Researcher: The surface this nanobody covers on its target, a bacterial ASCH domain-containing protein, is mainly an exposed loop with the strand that follows it, beside a patch rich in lysine and arginine.

The target sequence is MRILKLAVKEKYFNEIKQGTKTEEYRLVKKYWGKRLLKEYDEVHITLGYPRKDEKEKILKFKWASYEVKTIQHDEFGAAPVRVYAIKLEERIYD

The starting nanobody is DVQLVESGGGLVQAGGSLRLSCAASGFTFSDNDMYWGRQAPGKGREWVSGILVDPVVIAYASSVKGRFTISRDNAKNTLYLQMNNLKPEDTALYYCAKINEDAPDRPTFDDAYYWGQGTQVTVSS

Structure prediction before any mutation:
């Protein structure tokens, strides 16, 4: 099983948990381009770097897809930036 | 090694014009989105303008739209900012920038970009 783990800030963790945020963004750069060429089974959204028994700090999704988008988001200083938008569509519950 | 060297700053009267240049090296310039930022005394660094490639997007902060024009010359590996109708509030250290390939997964605004050393623009009233 290959898992893509994405650490996020608490605000975004809660939005993803509530289902109001359905994509996670990473800047288009060589590191992410290479990482997203791999085939994944699951995406795990984490609050920091939890232990395996801290299940409330891990949201699991079936790997679906990503697209490249231009966005303006406060975390990048209001500038328009290219991002990989990783889809968070089908949640997996333990 | 990535190098971004800004030039063209100076002292200018309100209403005047300046053209900034940024000489780029150490990466494939034509493949990279490029940005201008600025930092006024006592303030944080702010985004001014960007020129993104493939597809091309050109954008400006609301405070400079209609007065500033970003452009690039890929043959010369040079980014430009034409600044017209300058105002005292445009006084700042102006920086050329590109996406920082070594940035952490969740960068701050300062960490997300590789910034040049800056060129000072001073607009007197």

How do they meet?

Modeller: The structures and outcomes here are all computed, not measured, with each effect drawn from comparing predicted interfaces. Numbering runs sequentially along each chain and follows no antibody scheme. The binder's Tyr35, Trp47, Leu52 and Ala59 gather around the target stretch from Ala78 to Arg82. Its CDR3 loop reaches from target Phe76 and Gly77 across to Lys29, Lys30 and Tyr12. Each step starts from the best design so far.

Researcher: The first step pairs Y35F with D54E. What do those residues touch?

Modeller: Tyr35 in CDR1 rests against target Ala79 and hydrogen-bonds to the Pro80 backbone, while Asp54 in CDR2 grazes target Arg82. The pair comes out about level in the prediction and is not kept. Phe35 retains the Ala79 contact without the hydrogen bond, which suggests the hydroxyl is dispensable here.

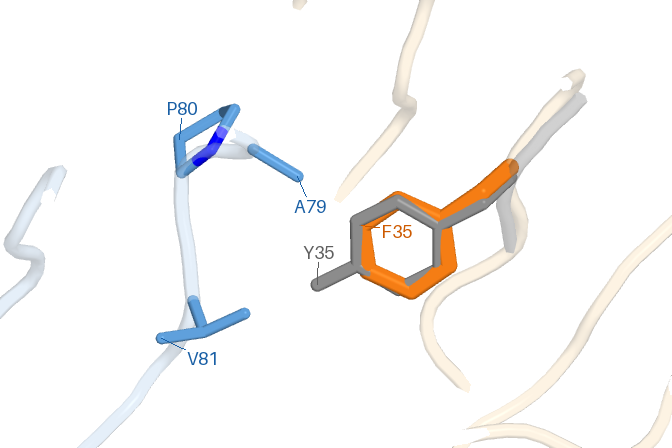
Y35F beside target Ala79, Pro80 and Val81, with the old side chain gray, the new one orange and target residues blue. In every panel, a dashed line is a polar contact in that particular model; the description keeps to bonds found in a majority of the models.

Researcher: What about E101Y with A103Y, in CDR3?

Modeller: Binder Glu101 lies against target Lys29 and Lys30 and hydrogen-bonds to the Lys30 backbone. Binder Ala103 bonds to Lys29 through its own backbone. This variant is predicted to bind worse. It has no reliable placement, so I can only infer that losing an acid beside lysines, or adding bulky rings, is costly.

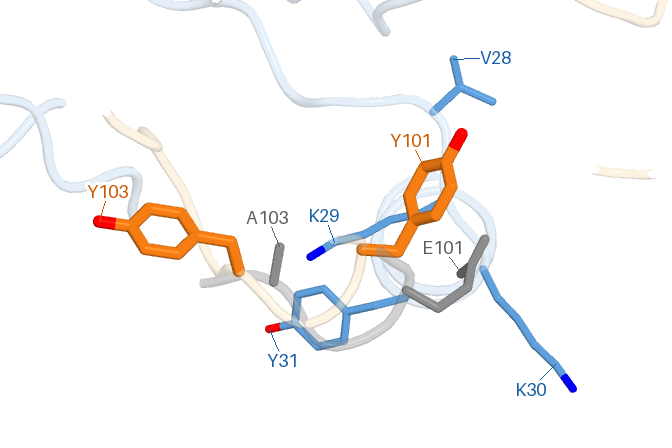
E101Y and A103Y near target Lys29, Lys30 and Tyr31.

Researcher: And P55K together with D105N?

Modeller: Pro55 in CDR2 leans on target Arg82 and makes a backbone hydrogen bond to it. Asp105 in CDR3 only brushes target Arg26, Tyr31 and Trp32. By the model, the variant is less likely to bind. Its pose is uncertain, but both replacements make the binder more positive near target arginines, which may be unfavorable.

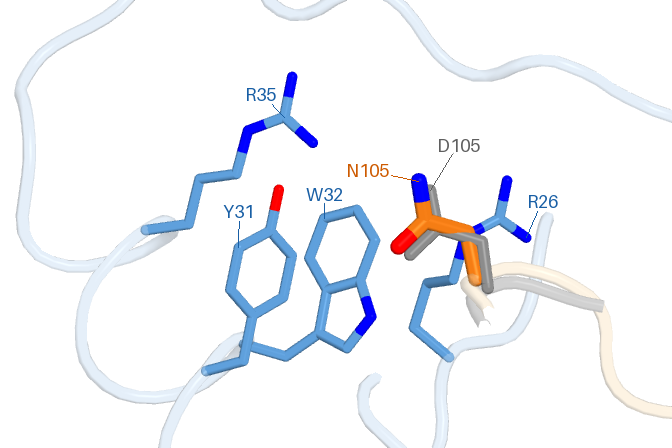
D105N near target Arg26, Tyr31 and Trp32.

Researcher: How do L52Q and D54Q fare?

Modeller: Leu52 in CDR2 sits against target Pro80 and Arg82, and binder Asp54 just reaches Arg82. The pair comes out behind in the prediction, with no dependable pose. A polar amide may be a poor substitute for leucine against a proline ring, though the two replacements can't be separated.

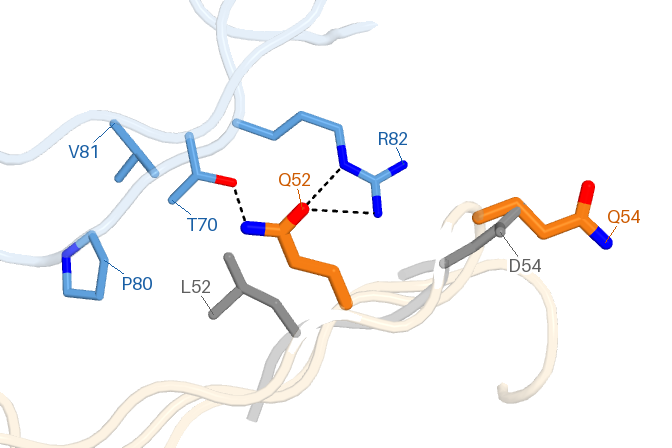
L52Q and D54Q by target Pro80, Val81 and Arg82.

Researcher: What does P107W do?

Modeller: Pro107 in CDR3 touches target Phe76. With tryptophan, the design is predicted to bind about as well, so proline stays. The larger ring contacts target Arg26, Leu27, Ile71 and Val83, and binder Asp105 gains a salt bridge to Arg26. There seems to be room here, but filling it brings no evident benefit.

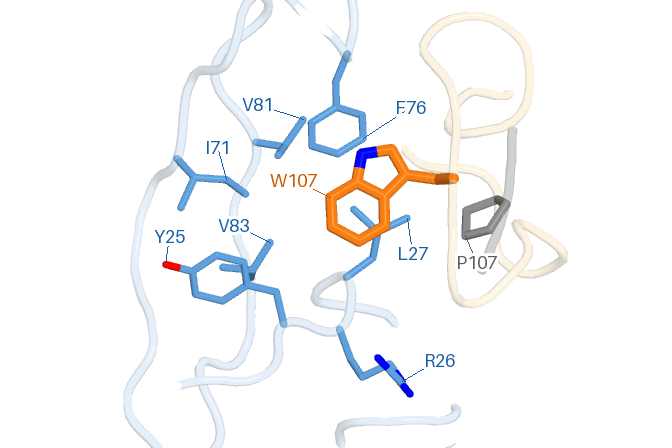
P107W among target Arg26, Leu27, Ile71, Phe76 and Val83.

Researcher: What happens with L52D alone?

Modeller: This removes the binder leucine lying on target Pro80 and Arg82. The design is far less likely to bind, by the model, and cannot be placed with confidence. An acid near arginine might look attractive, but the position probably needs nonpolar contact, and burying a carboxylate means stripping away its water.

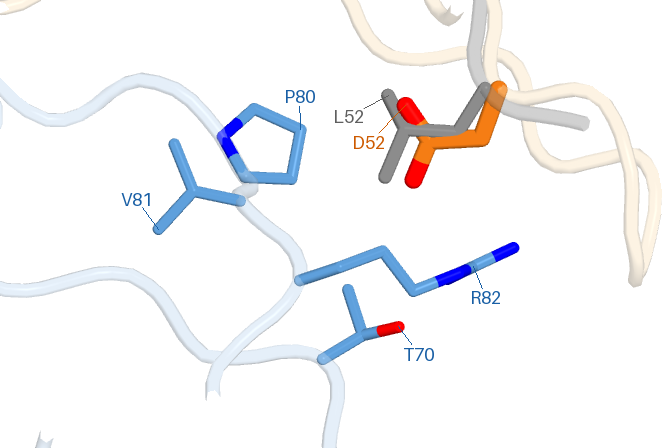
L52D, laid onto the earlier design's pose, near target Pro80 and Arg82.

Researcher: And L52F combined with D54N?

Modeller: The same leucine becomes aromatic, and the binder aspartate at the edge of target Arg82 loses its charge. Predicted binding is worse, and the pose is unresolved. Hydrophobicity alone may not be enough at binder position 52, although D54N could share the blame.

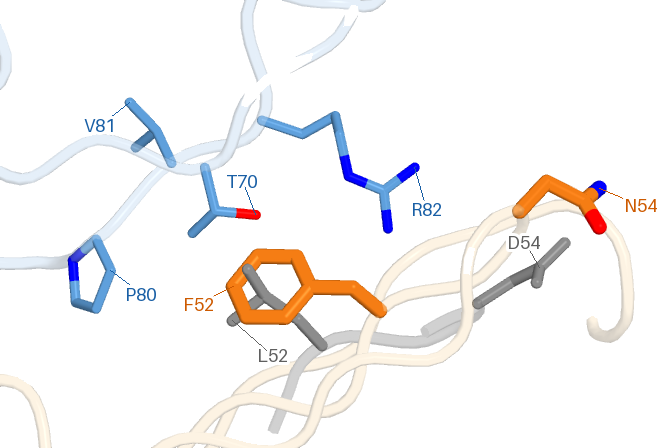
L52F and D54N beside target Thr70, Pro80 and Arg82.

Researcher: What does E101Y do by itself?

Modeller: It replaces the binder glutamate resting on target Lys29 and Lys30, leaving binder Ala103 alone. This comes out behind in the prediction. No trustworthy pose emerges, but the result fits the idea that a flexible, negative side chain suits those lysines better than a neutral ring.

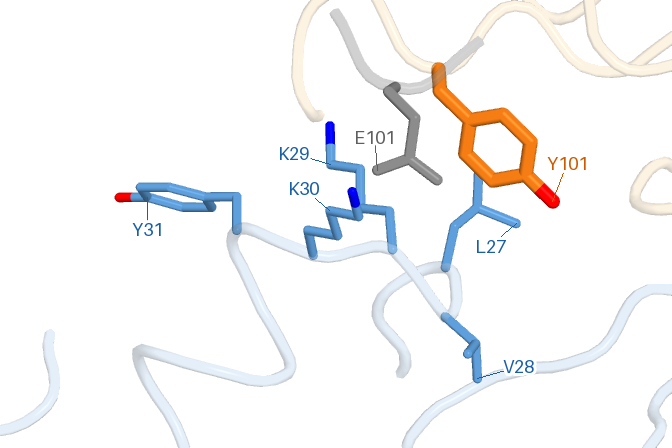
E101Y next to target Val28, Lys29 and Lys30.

Researcher: How about D105V?

Modeller: Binder Asp105 has only glancing contact with target Arg26, Tyr31 and Trp32. Valine makes the design less likely to bind, by the model, and leaves its placement unclear. The aspartate may matter more than its light contact suggests, since attraction to an arginine doesn't require tight packing.

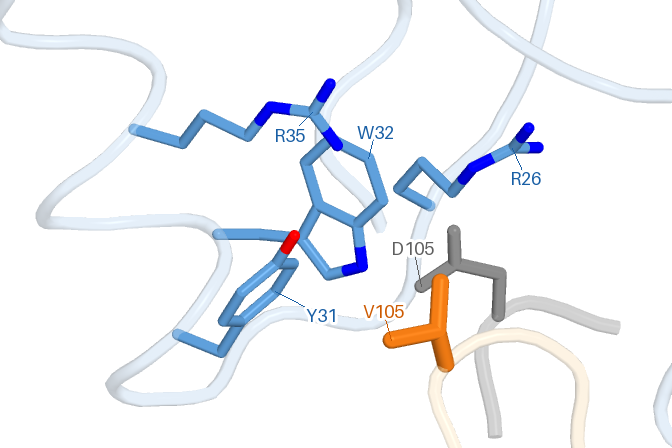
D105V with target Arg26, Tyr31, Trp32 and Arg35.

Researcher: The next step joins L52I and P107Q.

Modeller: Binder Leu52 meets target Pro80 and Arg82, and binder Pro107 meets target Phe76. The variant is predicted to bind worse, with no firm pose to inspect. Isoleucine branches closer to the backbone and may fit differently, or losing proline may loosen CDR3.

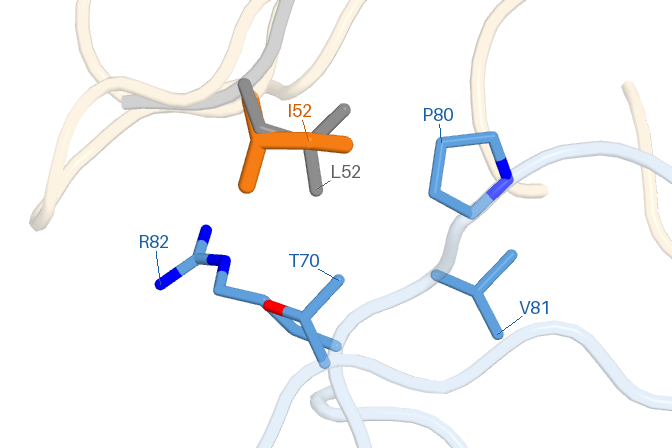
L52I near target Pro80, Val81 and Arg82.

Researcher: What about E101S plus D105M?

Modeller: These remove the binder's acid on target Lys29 and Lys30 and its acid near target Arg26. In the prediction, the pair comes out behind. The new contacts are uncertain, but weaker attraction to this basic patch would agree with the earlier replacements at both positions.

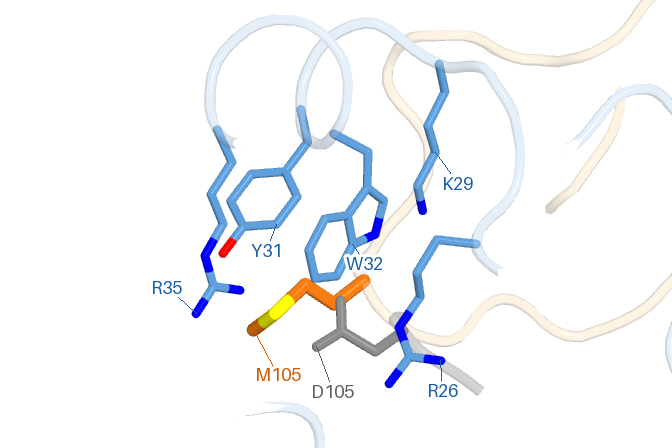
D105M near target Arg26, Lys29, Tyr31 and Trp32.

Researcher: And A103V on its own?

Modeller: Binder Ala103 hydrogen-bonds to target Lys29 through its backbone. With valine, the design is predicted to bind worse and has no settled pose. Valine offers the same backbone groups, so perhaps its branching disturbs the loop's shape. The starting nanobody remains the best design so far.

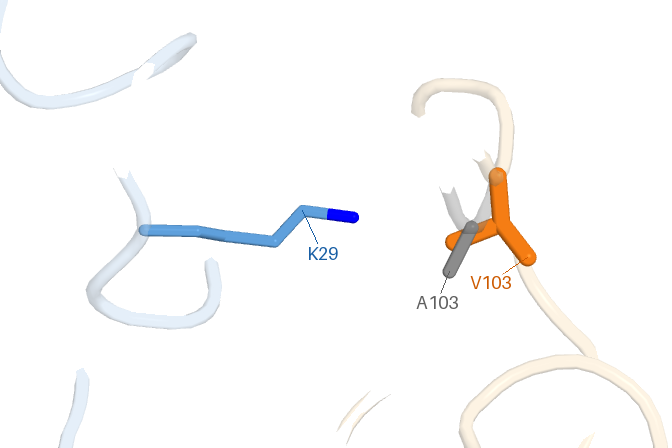
A103V beside target Lys29.

Researcher: What follows from Y113F?

Modeller: Tyr113 in CDR3 hydrogen-bonds to the backbone of target Phe76. Without its hydroxyl, the design comes out far ahead in the prediction and becomes the best design so far. Phe113 itself only skims target Ala79 and Val81. Elsewhere, binder Asp33 gains a salt bridge to target Arg82, binder Tyr35 settles against target Pro80, and binder Phe109 forms a backbone-to-backbone hydrogen bond with target Glu75. Binder Pro55 stops packing against Arg82. The old hydrogen bond may have held the target loop in a way that hindered a better overall fit.

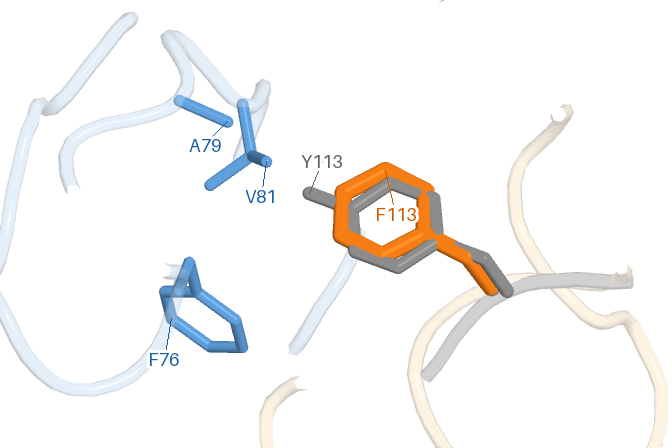
Y113F with target Phe76, Ala79 and Val81.

Researcher: With Phe113 in place, what do D54R and D102G do?

Modeller: Binder Asp54 scarcely reaches target Arg82, and binder Asp102 is just as marginal at target Lys29. The pair is more likely to bind, by the model, and both replacements are carried forward. Arg54 and Gly102 remain equally peripheral, so the contacts don't explain the gain, and neither can take the credit alone.

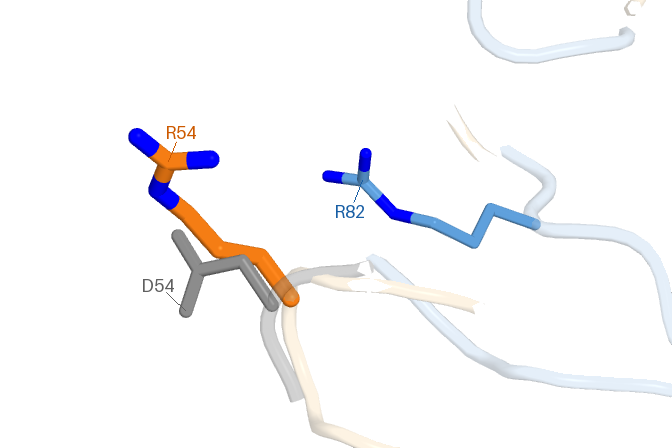
D54R near target Arg82.

Researcher: How does A103F fare on that design?

Modeller: Binder Ala103 still makes its backbone bond to target Lys29. Phenylalanine comes out behind in the prediction. That bond survives, but another backbone bond to Lys29 shifts from binder Glu101 to Asn100, and binder Pro107 loses its contact with target Phe76. The bulk appears to rearrange CDR3, consistent with a preference for alanine over valine or tyrosine.

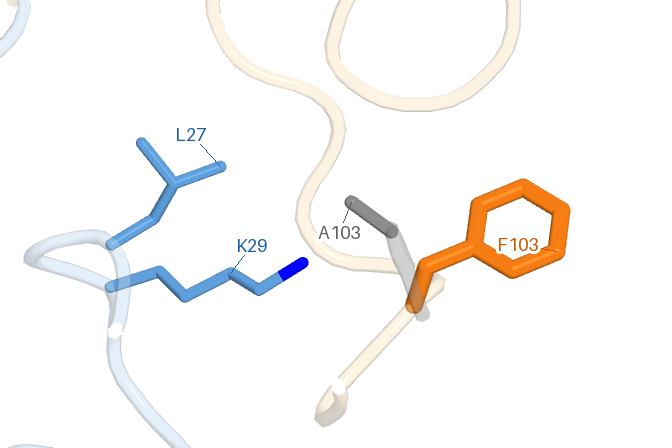
A103F by target Leu27 and Lys29.

Researcher: What about E101D?

Modeller: Binder Glu101 now bonds to target Lys29 through its backbone, besides lying along Lys29 and Lys30 and bonding to the Lys30 backbone. The shorter acid is predicted to bind worse. Asp101 keeps only the backbone bond to Lys29. Since the charge is unchanged, reach seems to matter too.

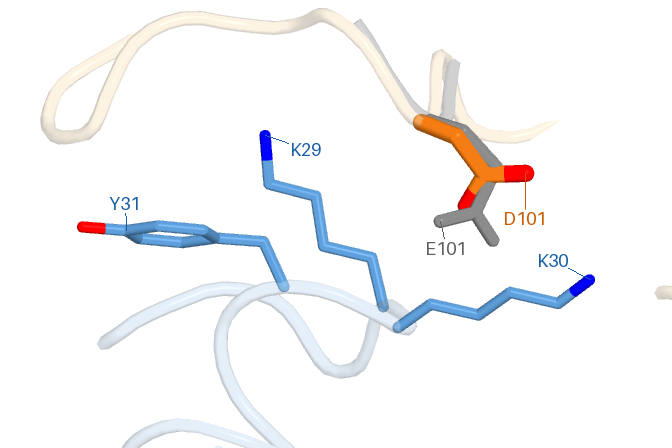
E101D beside target Lys29, Lys30 and Tyr31.

Researcher: And A59I?

Modeller: Ala59 in CDR2 sits against target Pro80. By the model, isoleucine leaves the design far less likely to bind. Ile59 still touches Pro80, and binder Phe113 gains contact with target Ala79, but binder Tyr35 loses Ala79 and binder Ala112 loses target Phe76. The larger side chain probably pushes the target loop out of its snug fit.

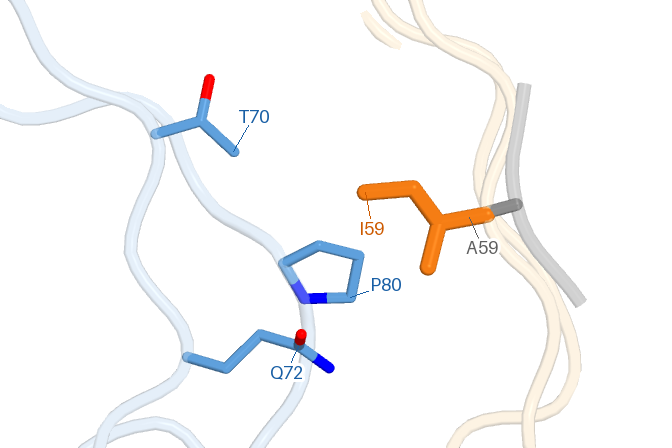
A59I near target Thr70, Gln72 and Pro80.

Researcher: What comes of R54N with A103P?

Modeller: Binder Arg54 grazes target Arg82, and binder Ala103 has its backbone bond to target Lys29. The pair is predicted to bind worse. Pro103 makes no stable target contact. Backbone bonds to Lys29 now come from binder Asn100 and Gly102 and no longer from Glu101, while binder Pro107 leaves target Phe76. Proline restricts the backbone and lacks an amide hydrogen, so it may reshape the loop, though R54N could contribute.

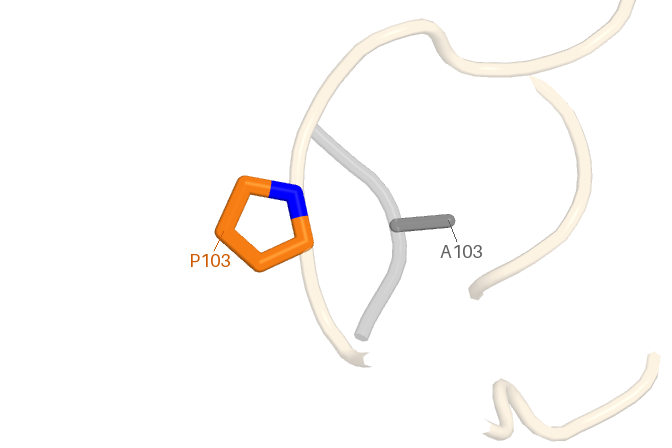
A103P, with the old binder laid onto the new pose.

Researcher: What does R106Y do?

Modeller: Arg106 in CDR3 sits close to target Arg26, positive charge beside positive charge. Tyrosine comes out ahead in the prediction and is kept. Its ring lies against target Val8, Lys9 and Tyr12, and it hydrogen-bonds to target Glu24. Relief of repulsion and the new contacts plausibly both help.

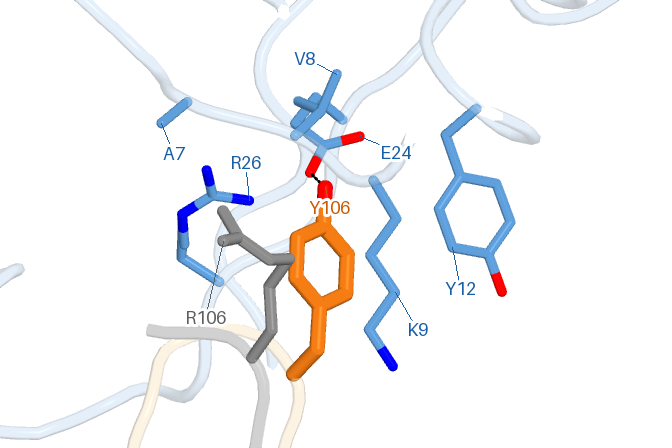
R106Y among target Val8, Lys9, Tyr12, Glu24 and Arg26.

Researcher: Where does that leave the design?

Modeller: The overall best carries D54R, D102G, R106Y and Y113F. It is predicted to bind far better than the start, and its interface is modelled with confidence.

Its sequence is DVQLVESGGGLVQAGGSLRLSCAASGFTFSDNDMYWGRQAPGKGREWVSGILVRPVVIAYASSVKGRFTISRDNAKNTLYLQMNNLKPEDTALYYCAKINEGAPDYPTFDDAFYWGQGTQVTVSS

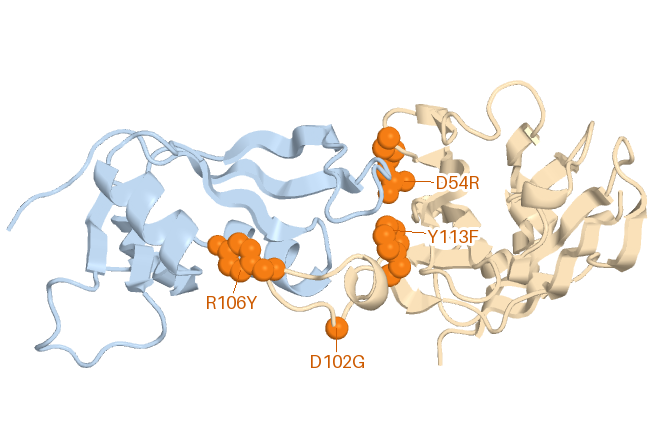
The whole final complex, with the target pale blue, the binder pale orange and side chains that differ from the start as orange spheres.

Researcher: So what does this target want from a binder?

Modeller: The predictions favor a close, largely nonpolar fit around target Ala79 and Pro80, supplied by the binder's aromatic Tyr35 and Trp47, its Leu52 and a small Ala59. The backbone of binder Val53 and Pro55 holds target Arg82, while binder Pro107, Phe109 and Ala112 cover target Phe76. At binder position 113, phenylalanine against target Val81 is strongly favored over tyrosine.

At the basic patch, they favor well-placed acids. Binder Glu101 has the length to lie along target Lys29 and Lys30, and binder Asp105 ends up with a salt bridge to target Arg26 and a hydrogen bond to Trp32. Binder position 103 does best as alanine, and 106 as a neutral tyrosine reaching target Tyr12 and Glu24. Binder Arg54 and Gly102 are supported only as a pair.

In the binder, the predictions argue most strongly against aspartate at 52 and the bulk of isoleucine at 59. They also discourage enlarging Ala103, shortening Glu101, removing the acid at 101 or 105, and keeping arginine at 106 beside target Arg26.